# Fitting a helical minibinder to a nucleoside deaminase

A loop glycine is the most distinctive residue of this site on a nucleoside deaminase from Thiomicrorhabdus. Having no side chain, it leaves a patch of bare backbone on a surface otherwise rich in glutamate and aspartate.

Target sequence: MNIEEMLKVAISEARTGLEEGGIPIGAALFSDDGTLLGKGHNRRVQDDDPAIHAETDAFRNAGRQTDYRKTVMVTTLSPCWYCSGLVRQFGIGTVIIGENETFKGGEDWLKENGVKVIVADNSECKQLLNQFIEKHPEIWNEDIGVPCECSNDEN

Starting binder, 90 residues: GRRRQRRELRATARVMEEIARALGDEEGLRLVERALRDIGNIEKMRKLVAHVIWSLAEQRRHPRYRRLRRKQRRAFKVWRRIFERWKRAQ

Modelled complex:
Amino acid sequence: MNIEEMLKVAISEARTGLEEGGIPIGAALFSDDGTLLGKGHNRRVQDDDPAIHAETDAFRNAGRQTDYRKTVMVTTLSPCWYCSGLVRQFGIGTVIIGENETFKGGEDWLKENGVKVIVADNSECKQLLNQFIEKHPEIWNEDIGVPCECSNDEN
Amino acid sequence: GRRRQRRELRATARVMEEIARALGDEEGLRLVERALRDIGNIEKMRKLVAHVIWSLAEQRRHPRYRRLRRKQRRAFKVWRRIFERWKRAQ
Repeated sequence: MNIEEMLKVAISEARTGLEEGGIPIGAALFSDDGTLLGKGHNRRVQDDDPAIHAETDAFRNAGRQTDYRKTVMVTTLSPCWYCSGLVRQFGIGTVIIGENETFKGGEDWLKENGVKVIVADNSECKQLLNQFIEKHPEIWNEDIGVPCECSNDEN
Repeated sequence: GRRRQRRELRATARVMEEIARALGDEEGLRLVERALRDIGNIEKMRKLVAHVIWSLAEQRRHPRYRRLRRKQRRAFKVWRRIFERWKRAQ
């Protein structure tokens, strides 16, 4: 399965997330022979669980693997710091990123530490997320750790 | 079967209605009416559920937020199963 086909799986997950009312970010974990191991999407809104990012959802849905070194994590958006940590912790060898324009967290750290990083610069990934952010900027800001100006009086 | 699914869809719509009323969400209430009028229409239910989830998420400081979110999560588990099956059939 090529990069475009792998990314389509992640995009399909992002669209499902949007159709559910959530943030349209999707991901998938593949073996090096192109077998889909698991897929998922951001569920912070649907499941009221800010820890469920697309990458963590895909990773857990893949089930226990004994070796991640030749696996490929495909995601519609450049991974945040803790999802980048997941990639490093388990030795996921390759990350394919749909776009890094809207957000960029641990991408450079992954490159610097032996992870193969491929940025597809995919317009559909950008459009899905930007359309969501335009309509629901407060939900997006929450997901990236930016405080809401009207609600946070307990620091 | 179909009878069970229709009961589950009605129950889901009623939870979304309770949430929309608590939030003062007039658009949510219009979507409830449309979905209940045509209960087998999964696309109308999808629009309702997605809208109410957005509406509730934007009002996280609402006094009843935690209770409404618990109800929404329970209903959403049922809804997600139905919606995923419907999507695979498309």

Every structure here is computed, and every verdict on binding is inferred from those models rather than measured.

The glycine is the target's Gly21. It follows the helix carrying Thr16, Glu19 and Glu20, and the site also takes in the stretch from Arg43 to Asp48 and another from Phe132 to Glu142. The binder meets them mainly with its third and fourth helices. Each trial mutates the working design, the best binder so far, and is compared with it.

## Trial 1: Phe76 to Asn and Arg80 to His

Both residues sit on the binder's fourth helix. Phe76 packs against the target's Glu20 and Gln46, while Arg80 forms a salt bridge with Asp47 and lies near the like charge of Arg43.

Predicted affinity falls sharply, and the pair is discarded. The model no longer places the binder with confidence, so there are no new contacts to read. Losing the ring, the positive charge or both could be responsible.

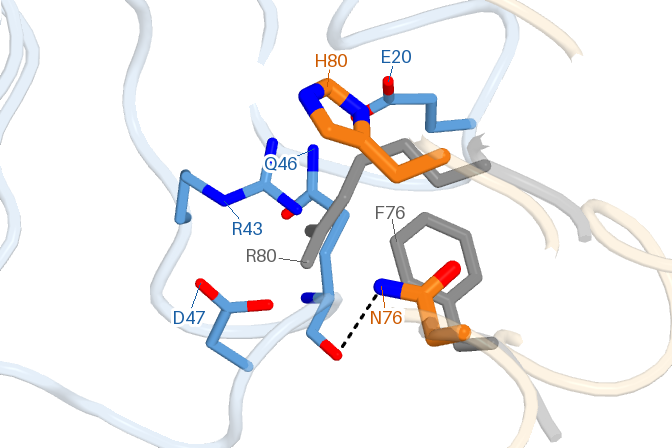
Phe76 to Asn and Arg80 to His near target Glu20, Arg43, Gln46 and Asp47, with old side chains gray, new ones orange and target residues blue. Throughout, dashed lines are the polar contacts of just the one model drawn; the text goes by what most predictions agree on, which may be fewer bonds.

## Trial 2: Trp54 to Leu

Trp54, on the third helix, hydrogen-bonds to the backbone of the target's Gly21 and rests against Gly21 and His136.

The mutation is predicted to strengthen binding greatly, and Leu54 enters the working design. Leucine gives up the hydrogen bond but keeps the packing and adds the target's Phe132. Elsewhere, binder Arg46 gains a hydrogen bond to the Glu19 backbone, Ile53 reaches Gln46 and Phe83 reaches Glu20. A smaller, more pliable side chain probably lets both helices settle better than the rigid indole allows.

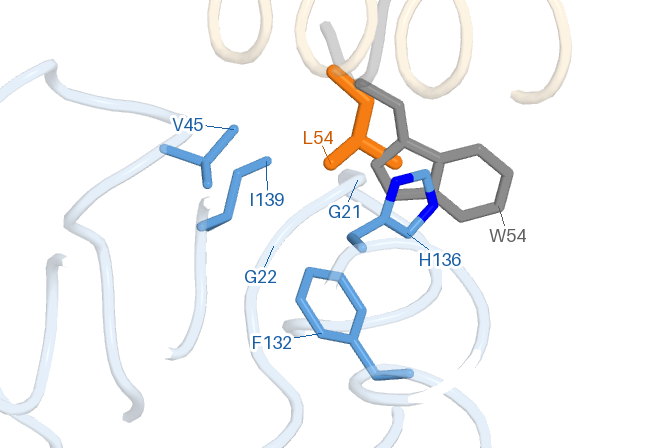
Trp54 to Leu among target Gly21, Val45, Phe132, His136 and Ile139.

## Trial 3: Arg73 to Gln

In the working design, Arg73 on the fourth helix lies against the target's Asp47 and Asp48 and hydrogen-bonds to the Asp47 backbone.

This one is predicted to be harmless, but it brings no gain and Arg73 stays. Glutamine preserves the backbone bond and lets the packing go, and binder Phe83 slips off Glu20. Despite the acidic neighbors, a neutral hydrogen-bond donor seems sufficient here.

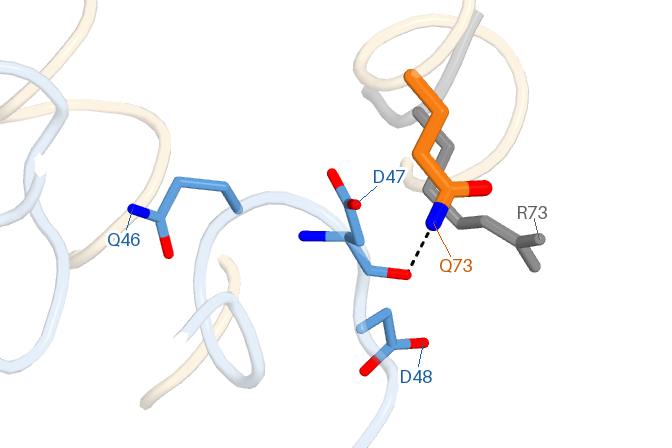
Arg73 to Gln beside target Gln46, Asp47 and Asp48.

## Trial 4: Arg69 to His

One turn earlier on that helix, Arg69 hydrogen-bonds to the backbone of the target's Val45, and both packs against Asp48 and forms a salt bridge with it.

Predicted affinity decreases steeply, so the arginine is retained. Histidine still touches Asp48 but makes neither polar interaction. Binder Gln72 also loses its bond to the Gln46 backbone, and Arg73 comes away from both aspartates. Shorter and mostly neutral, histidine apparently cannot hold this stretch of the target against the helix.

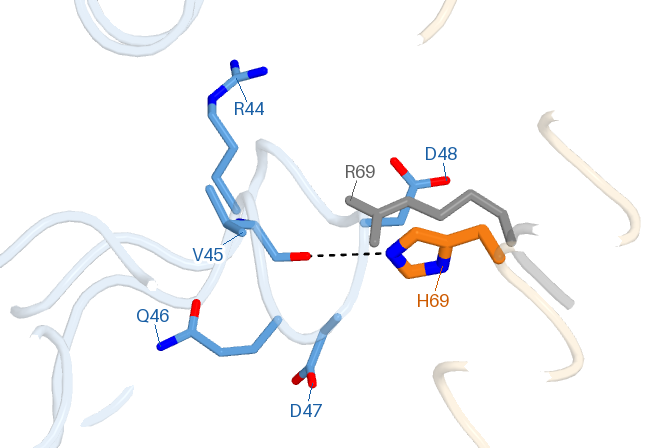
Arg69 to His facing the target segment from Arg44 to Asp48.

## Trial 5: Leu54 to Arg

The binder's Leu54 nestles against the target's Gly21, Phe132 and His136.

Predicted affinity is essentially unchanged, and the working design keeps leucine. Arginine loses Phe132, but it packs on Gly21 and His136 and hydrogen-bonds to the histidine, while binder Ala57 picks up Val45. Its flexible aliphatic stem may stand in for leucine, which suggests that fit matters more here than strict hydrophobicity.

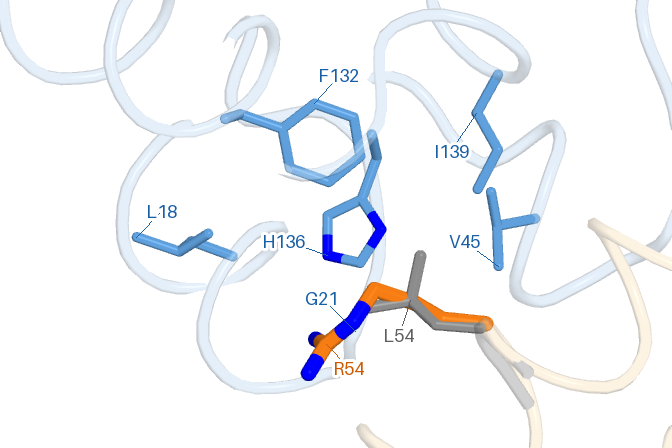
Leu54 to Arg among target Leu18, Gly21, Val45, Phe132, His136 and Ile139.

## Trial 6: Leu54 to Ala and Phe83 to Tyr

Leu54 again starts against Gly21, Phe132 and His136. Phe83, toward the end of the binder's fourth helix, covers the target's Glu19 and Glu20.

Together the mutations are predicted to weaken binding, and neither is kept. Alanine only grazes Gly21, Val45, His136 and Ile139, though binder Ala57 gains Val45. Tyrosine packs on Glu19 and hydrogen-bonds to it, but leaves Glu20. An underfilled space at position 54 is a plausible cause, although the tyrosine may share the blame.

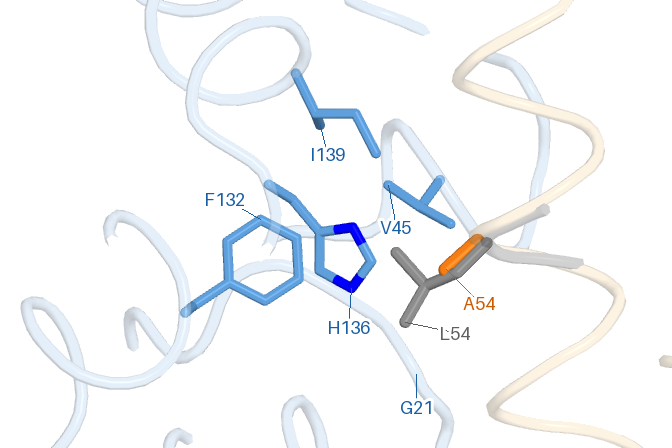
Leu54 to Ala near target Gly21, Val45, Phe132, His136 and Ile139.

## Trial 7: Phe76 to Leu

The binder's Phe76, whose ring spans the target's Glu20 and Gln46, now changes alone.

Leucine is predicted to be very harmful and is dropped. It merely brushes Gln46. Binder Ile53 and Gln72 lose their contacts with Gln46, and Arg73 its packing on Asp47, although Arg69 gains a bond to the Gln46 backbone. Glutamate and glutamine have methylene stems that a flat ring can lie across, and leucine probably lacks the reach to cover both.

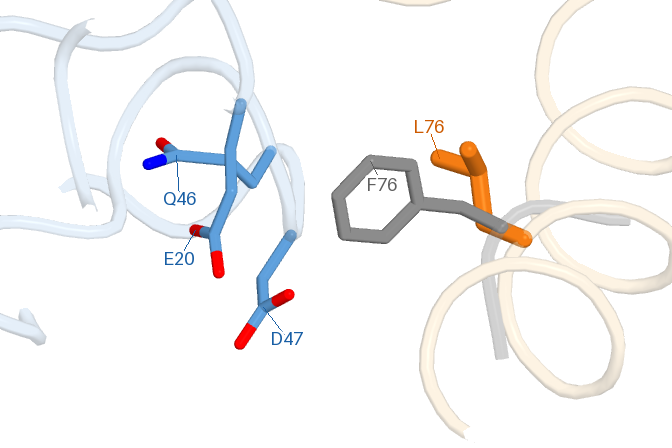
Phe76 to Leu beside target Glu20, Gln46 and Asp47.

## Trial 8: Ala50 to Met

Ala50, on the binder's third helix, makes only glancing contact with the target's Glu19, Glu20 and Gly21.

Predicted affinity falls a long way, and alanine remains. Methionine does pack on Glu20 and Gly21, but binder Ile53 loses Gln46. The helix likely passes so close to the target here that extra bulk props the surfaces apart.

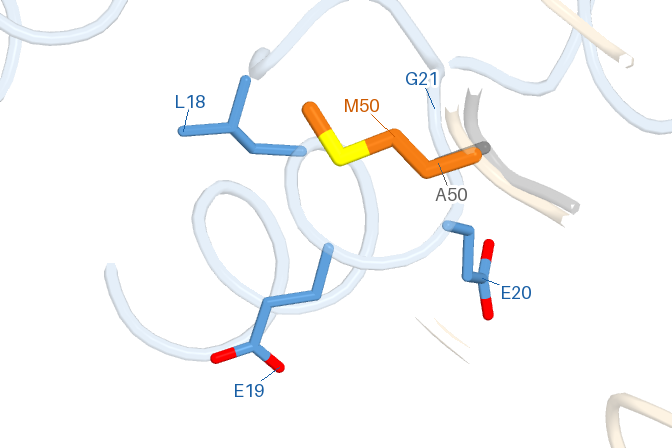
Ala50 to Met facing target Leu18, Glu19, Glu20 and Gly21.

## Trial 9: Phe76 to Ile

Isoleucine takes the place of the binder ring that rests on the target's Glu20 and Gln46.

The swap is predicted to diminish binding severely, so Phe76 stays. Like leucine, isoleucine hardly reaches Gln46, and the same neighboring contacts of Ile53, Gln72 and Arg73 disappear. The matching pattern argues that hydrophobicity alone cannot replace the size and shape of the ring.

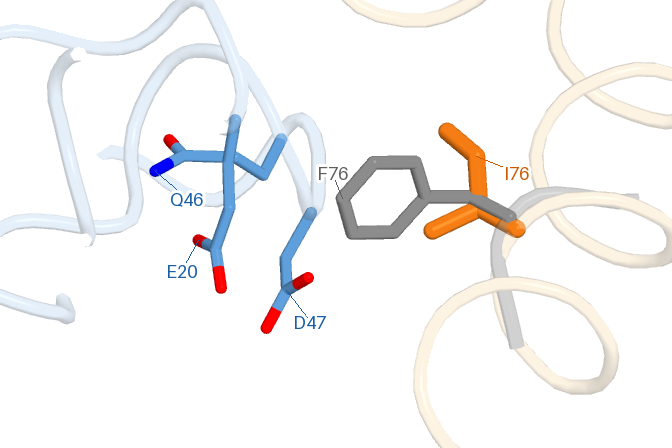
Phe76 to Ile beside target Glu20, Gln46 and Asp47.

## Trial 10: Ala50 to Phe

Here a ring replaces the binder methyl group that skims the target's Glu19, Glu20 and Gly21.

Predicted affinity decreases drastically, and the mutation is set aside. No reliable bound arrangement emerges. Taken with the methionine result, this suggests there is too little room for a large side chain.

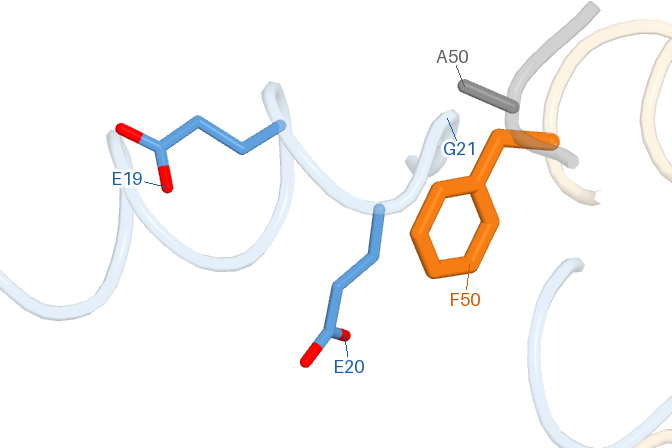
Ala50 to Phe facing target Glu19, Glu20 and Gly21.

## Trial 11: Ile53 to Arg

Ile53, on the binder's third helix, packs against the target's Val45 and Gln46.

Arginine is predicted to weaken binding greatly and is not adopted. The model cannot settle on a position for the binder. Isoleucine against valine is a compact nonpolar pairing, and a long, charged side chain probably disrupts it, even with aspartates nearby.

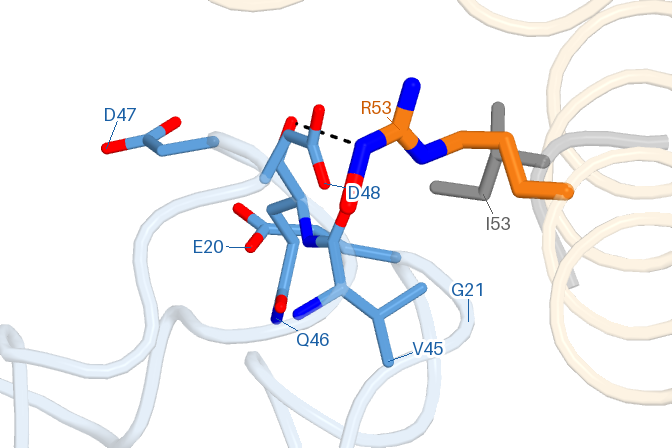
Ile53 to Arg near target Glu20, Gly21, Val45, Gln46, Asp47 and Asp48.

## Trial 12: Leu48 to Ala and Gln59 to Lys

The binder's Leu48 lies in the third helix and Gln59 in the loop after it. Neither makes lasting contact with the target.

Predicted affinity rises, and both mutations join the working design. The new residues also stay clear of the target, so direct contacts do not explain the gain. Added positive charge might suit the acidic site, or the binder's own fold might benefit, but neither mutation is tested alone.

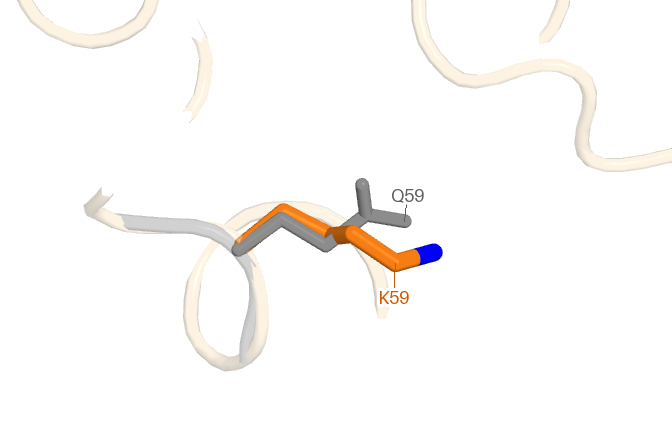
Gln59 to Lys, with no target residue close enough to be drawn.

## Trial 13: Glu84 to Val

Glu84, on the binder's fourth helix, sits close to the like charge of the target's Glu20.

The mutation is predicted to be harmless but no better, and Glu84 is left in place. Valine makes no persistent target contact. Binder Ala57 gains Val45 and Ile139, and Arg61 forms a salt bridge with Asp48. Meanwhile Leu54 leaves Val45, Arg60 loses its salt bridge with Glu142, and Tyr65 its hydrogen bond to Asp48. Either the repulsion is mild or these shifts offset its removal.

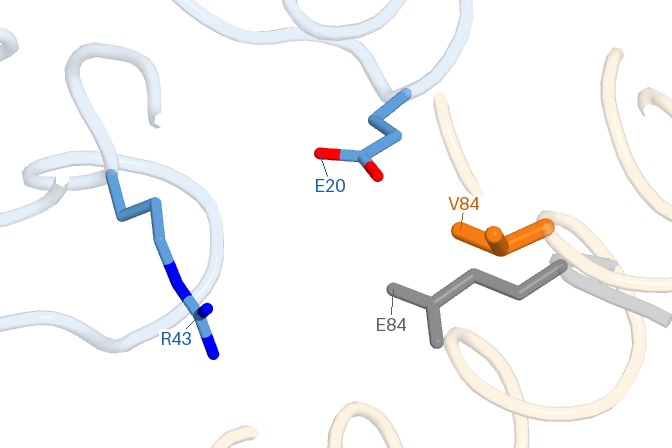
Glu84 to Val near target Glu20 and Arg43.

## Trial 14: Leu54 to Phe and Lys87 to Asp

In the current working design, Leu54 touches the target's Val45 as well as Gly21, Phe132 and His136. Lys87, near the binder's C-terminus, hydrogen-bonds to Thr16 and forms a salt bridge with Glu19.

The pair is predicted to be highly harmful and is rejected. The binder's placement becomes uncertain. Aspartate would put a negative charge near Glu19, and phenylalanine returns a rigid ring to position 54. Either could do the damage.

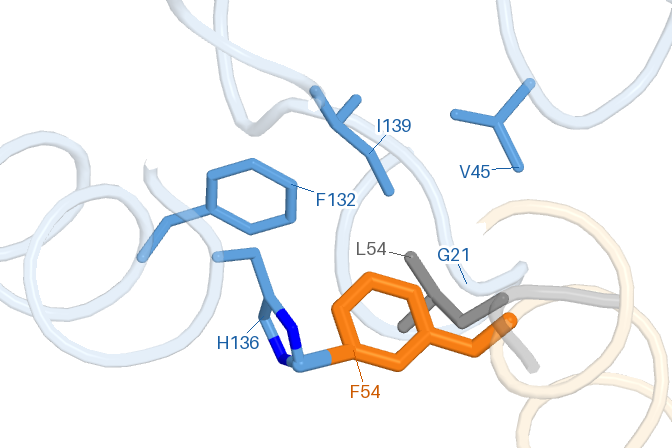
Leu54 to Phe among target Gly21, Val45, Phe132, His136 and Ile139.

## Trial 15: Ala50 to Met

This mutation returns, now alongside Ala48 and Lys59. The binder's Ala50 still only skims the target's Glu19, Glu20 and Gly21.

Predicted affinity falls again, though less steeply than before, and alanine is kept. Methionine packs on Glu20 and Gly21, and this time binder Leu54 loses Val45. In both backgrounds the added bulk seems to cost a contact one turn along the helix.

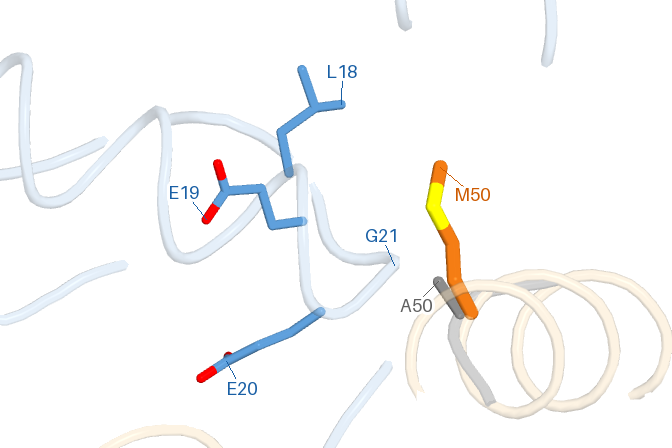
Ala50 to Met beside target Leu18, Glu19, Glu20 and Gly21.

## Trial 16: Leu54 to Trp and Phe76 to Tyr

Binder Leu54, packed on the target's Gly21, Val45, Phe132 and His136, reverts to tryptophan. Phe76, lying across Glu20 and Gln46, gains a hydroxyl.

The combination is predicted to diminish binding markedly and is not carried forward. Tryptophan hydrogen-bonds to His136 and packs on His136 and Ile139, abandoning Gly21, Val45 and Phe132. Tyrosine keeps the ring's packing and adds a hydrogen bond to Glu20. Trial 2 makes tryptophan the likelier cause, but tyrosine is never tested alone.

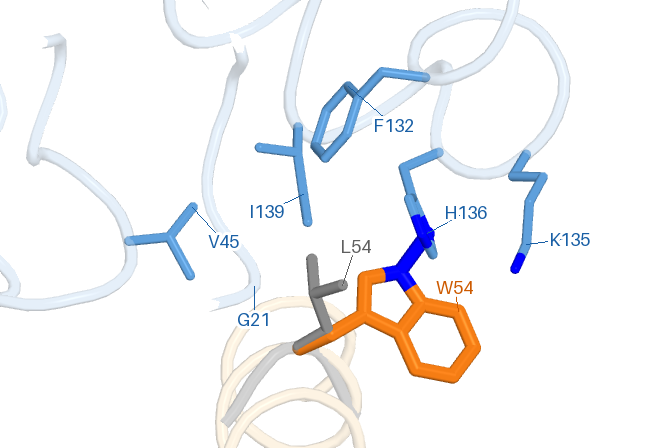
Leu54 to Trp among target Gly21, Val45, Phe132, Lys135, His136 and Ile139.

## The final design

The best design is the one from trial 12, carrying Leu48 to Ala, Trp54 to Leu and Gln59 to Lys. Its interface is modelled with confidence, and its predicted affinity is far above that of the starting binder.

Final sequence: GRRRQRRELRATARVMEEIARALGDEEGLRLVERALRDIGNIEKMRKAVAHVILSLAEKRRHPRYRRLRRKQRRAFKVWRRIFERWKRAQ

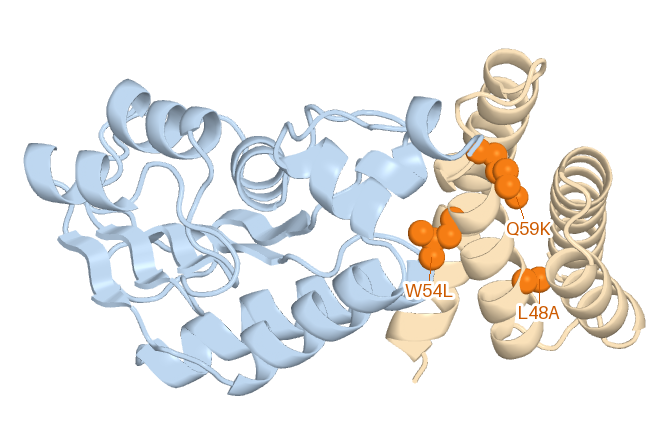
The final complex, with the target pale blue, the binder pale orange and side chains that differ from the start as orange spheres.

## What this target wants from a binder

On the binder's third helix, the predictions favor a close fit: a small alanine at position 50 opposite the target's Glu19 to Gly21, a nonpolar isoleucine at 53 against Val45 and Gln46, and leucine at 54 between Gly21 and His136. Arginine does about as well at 54, whereas tryptophan fares much worse.

On the fourth helix, they favor arginine at 69, linking Asp48 and the Val45 backbone, and phenylalanine at 76, spanning Glu20 and Gln46. Position 73 accepts glutamine and position 84 valine. Salt bridges from binder Arg60, Arg80 and Lys87 to target Glu142, Asp47 and Glu19 complement the acidic surface, though none of these residues is mutated alone. Away from the interface, Ala48 and Lys59 are favored as a pair.

The predictions argue against bulk at 50, arginine at 53, histidine at 69 and branched aliphatic residues at 76. They also caution against judging a mutation by the contact it adds, since what its neighbors lose may matter more.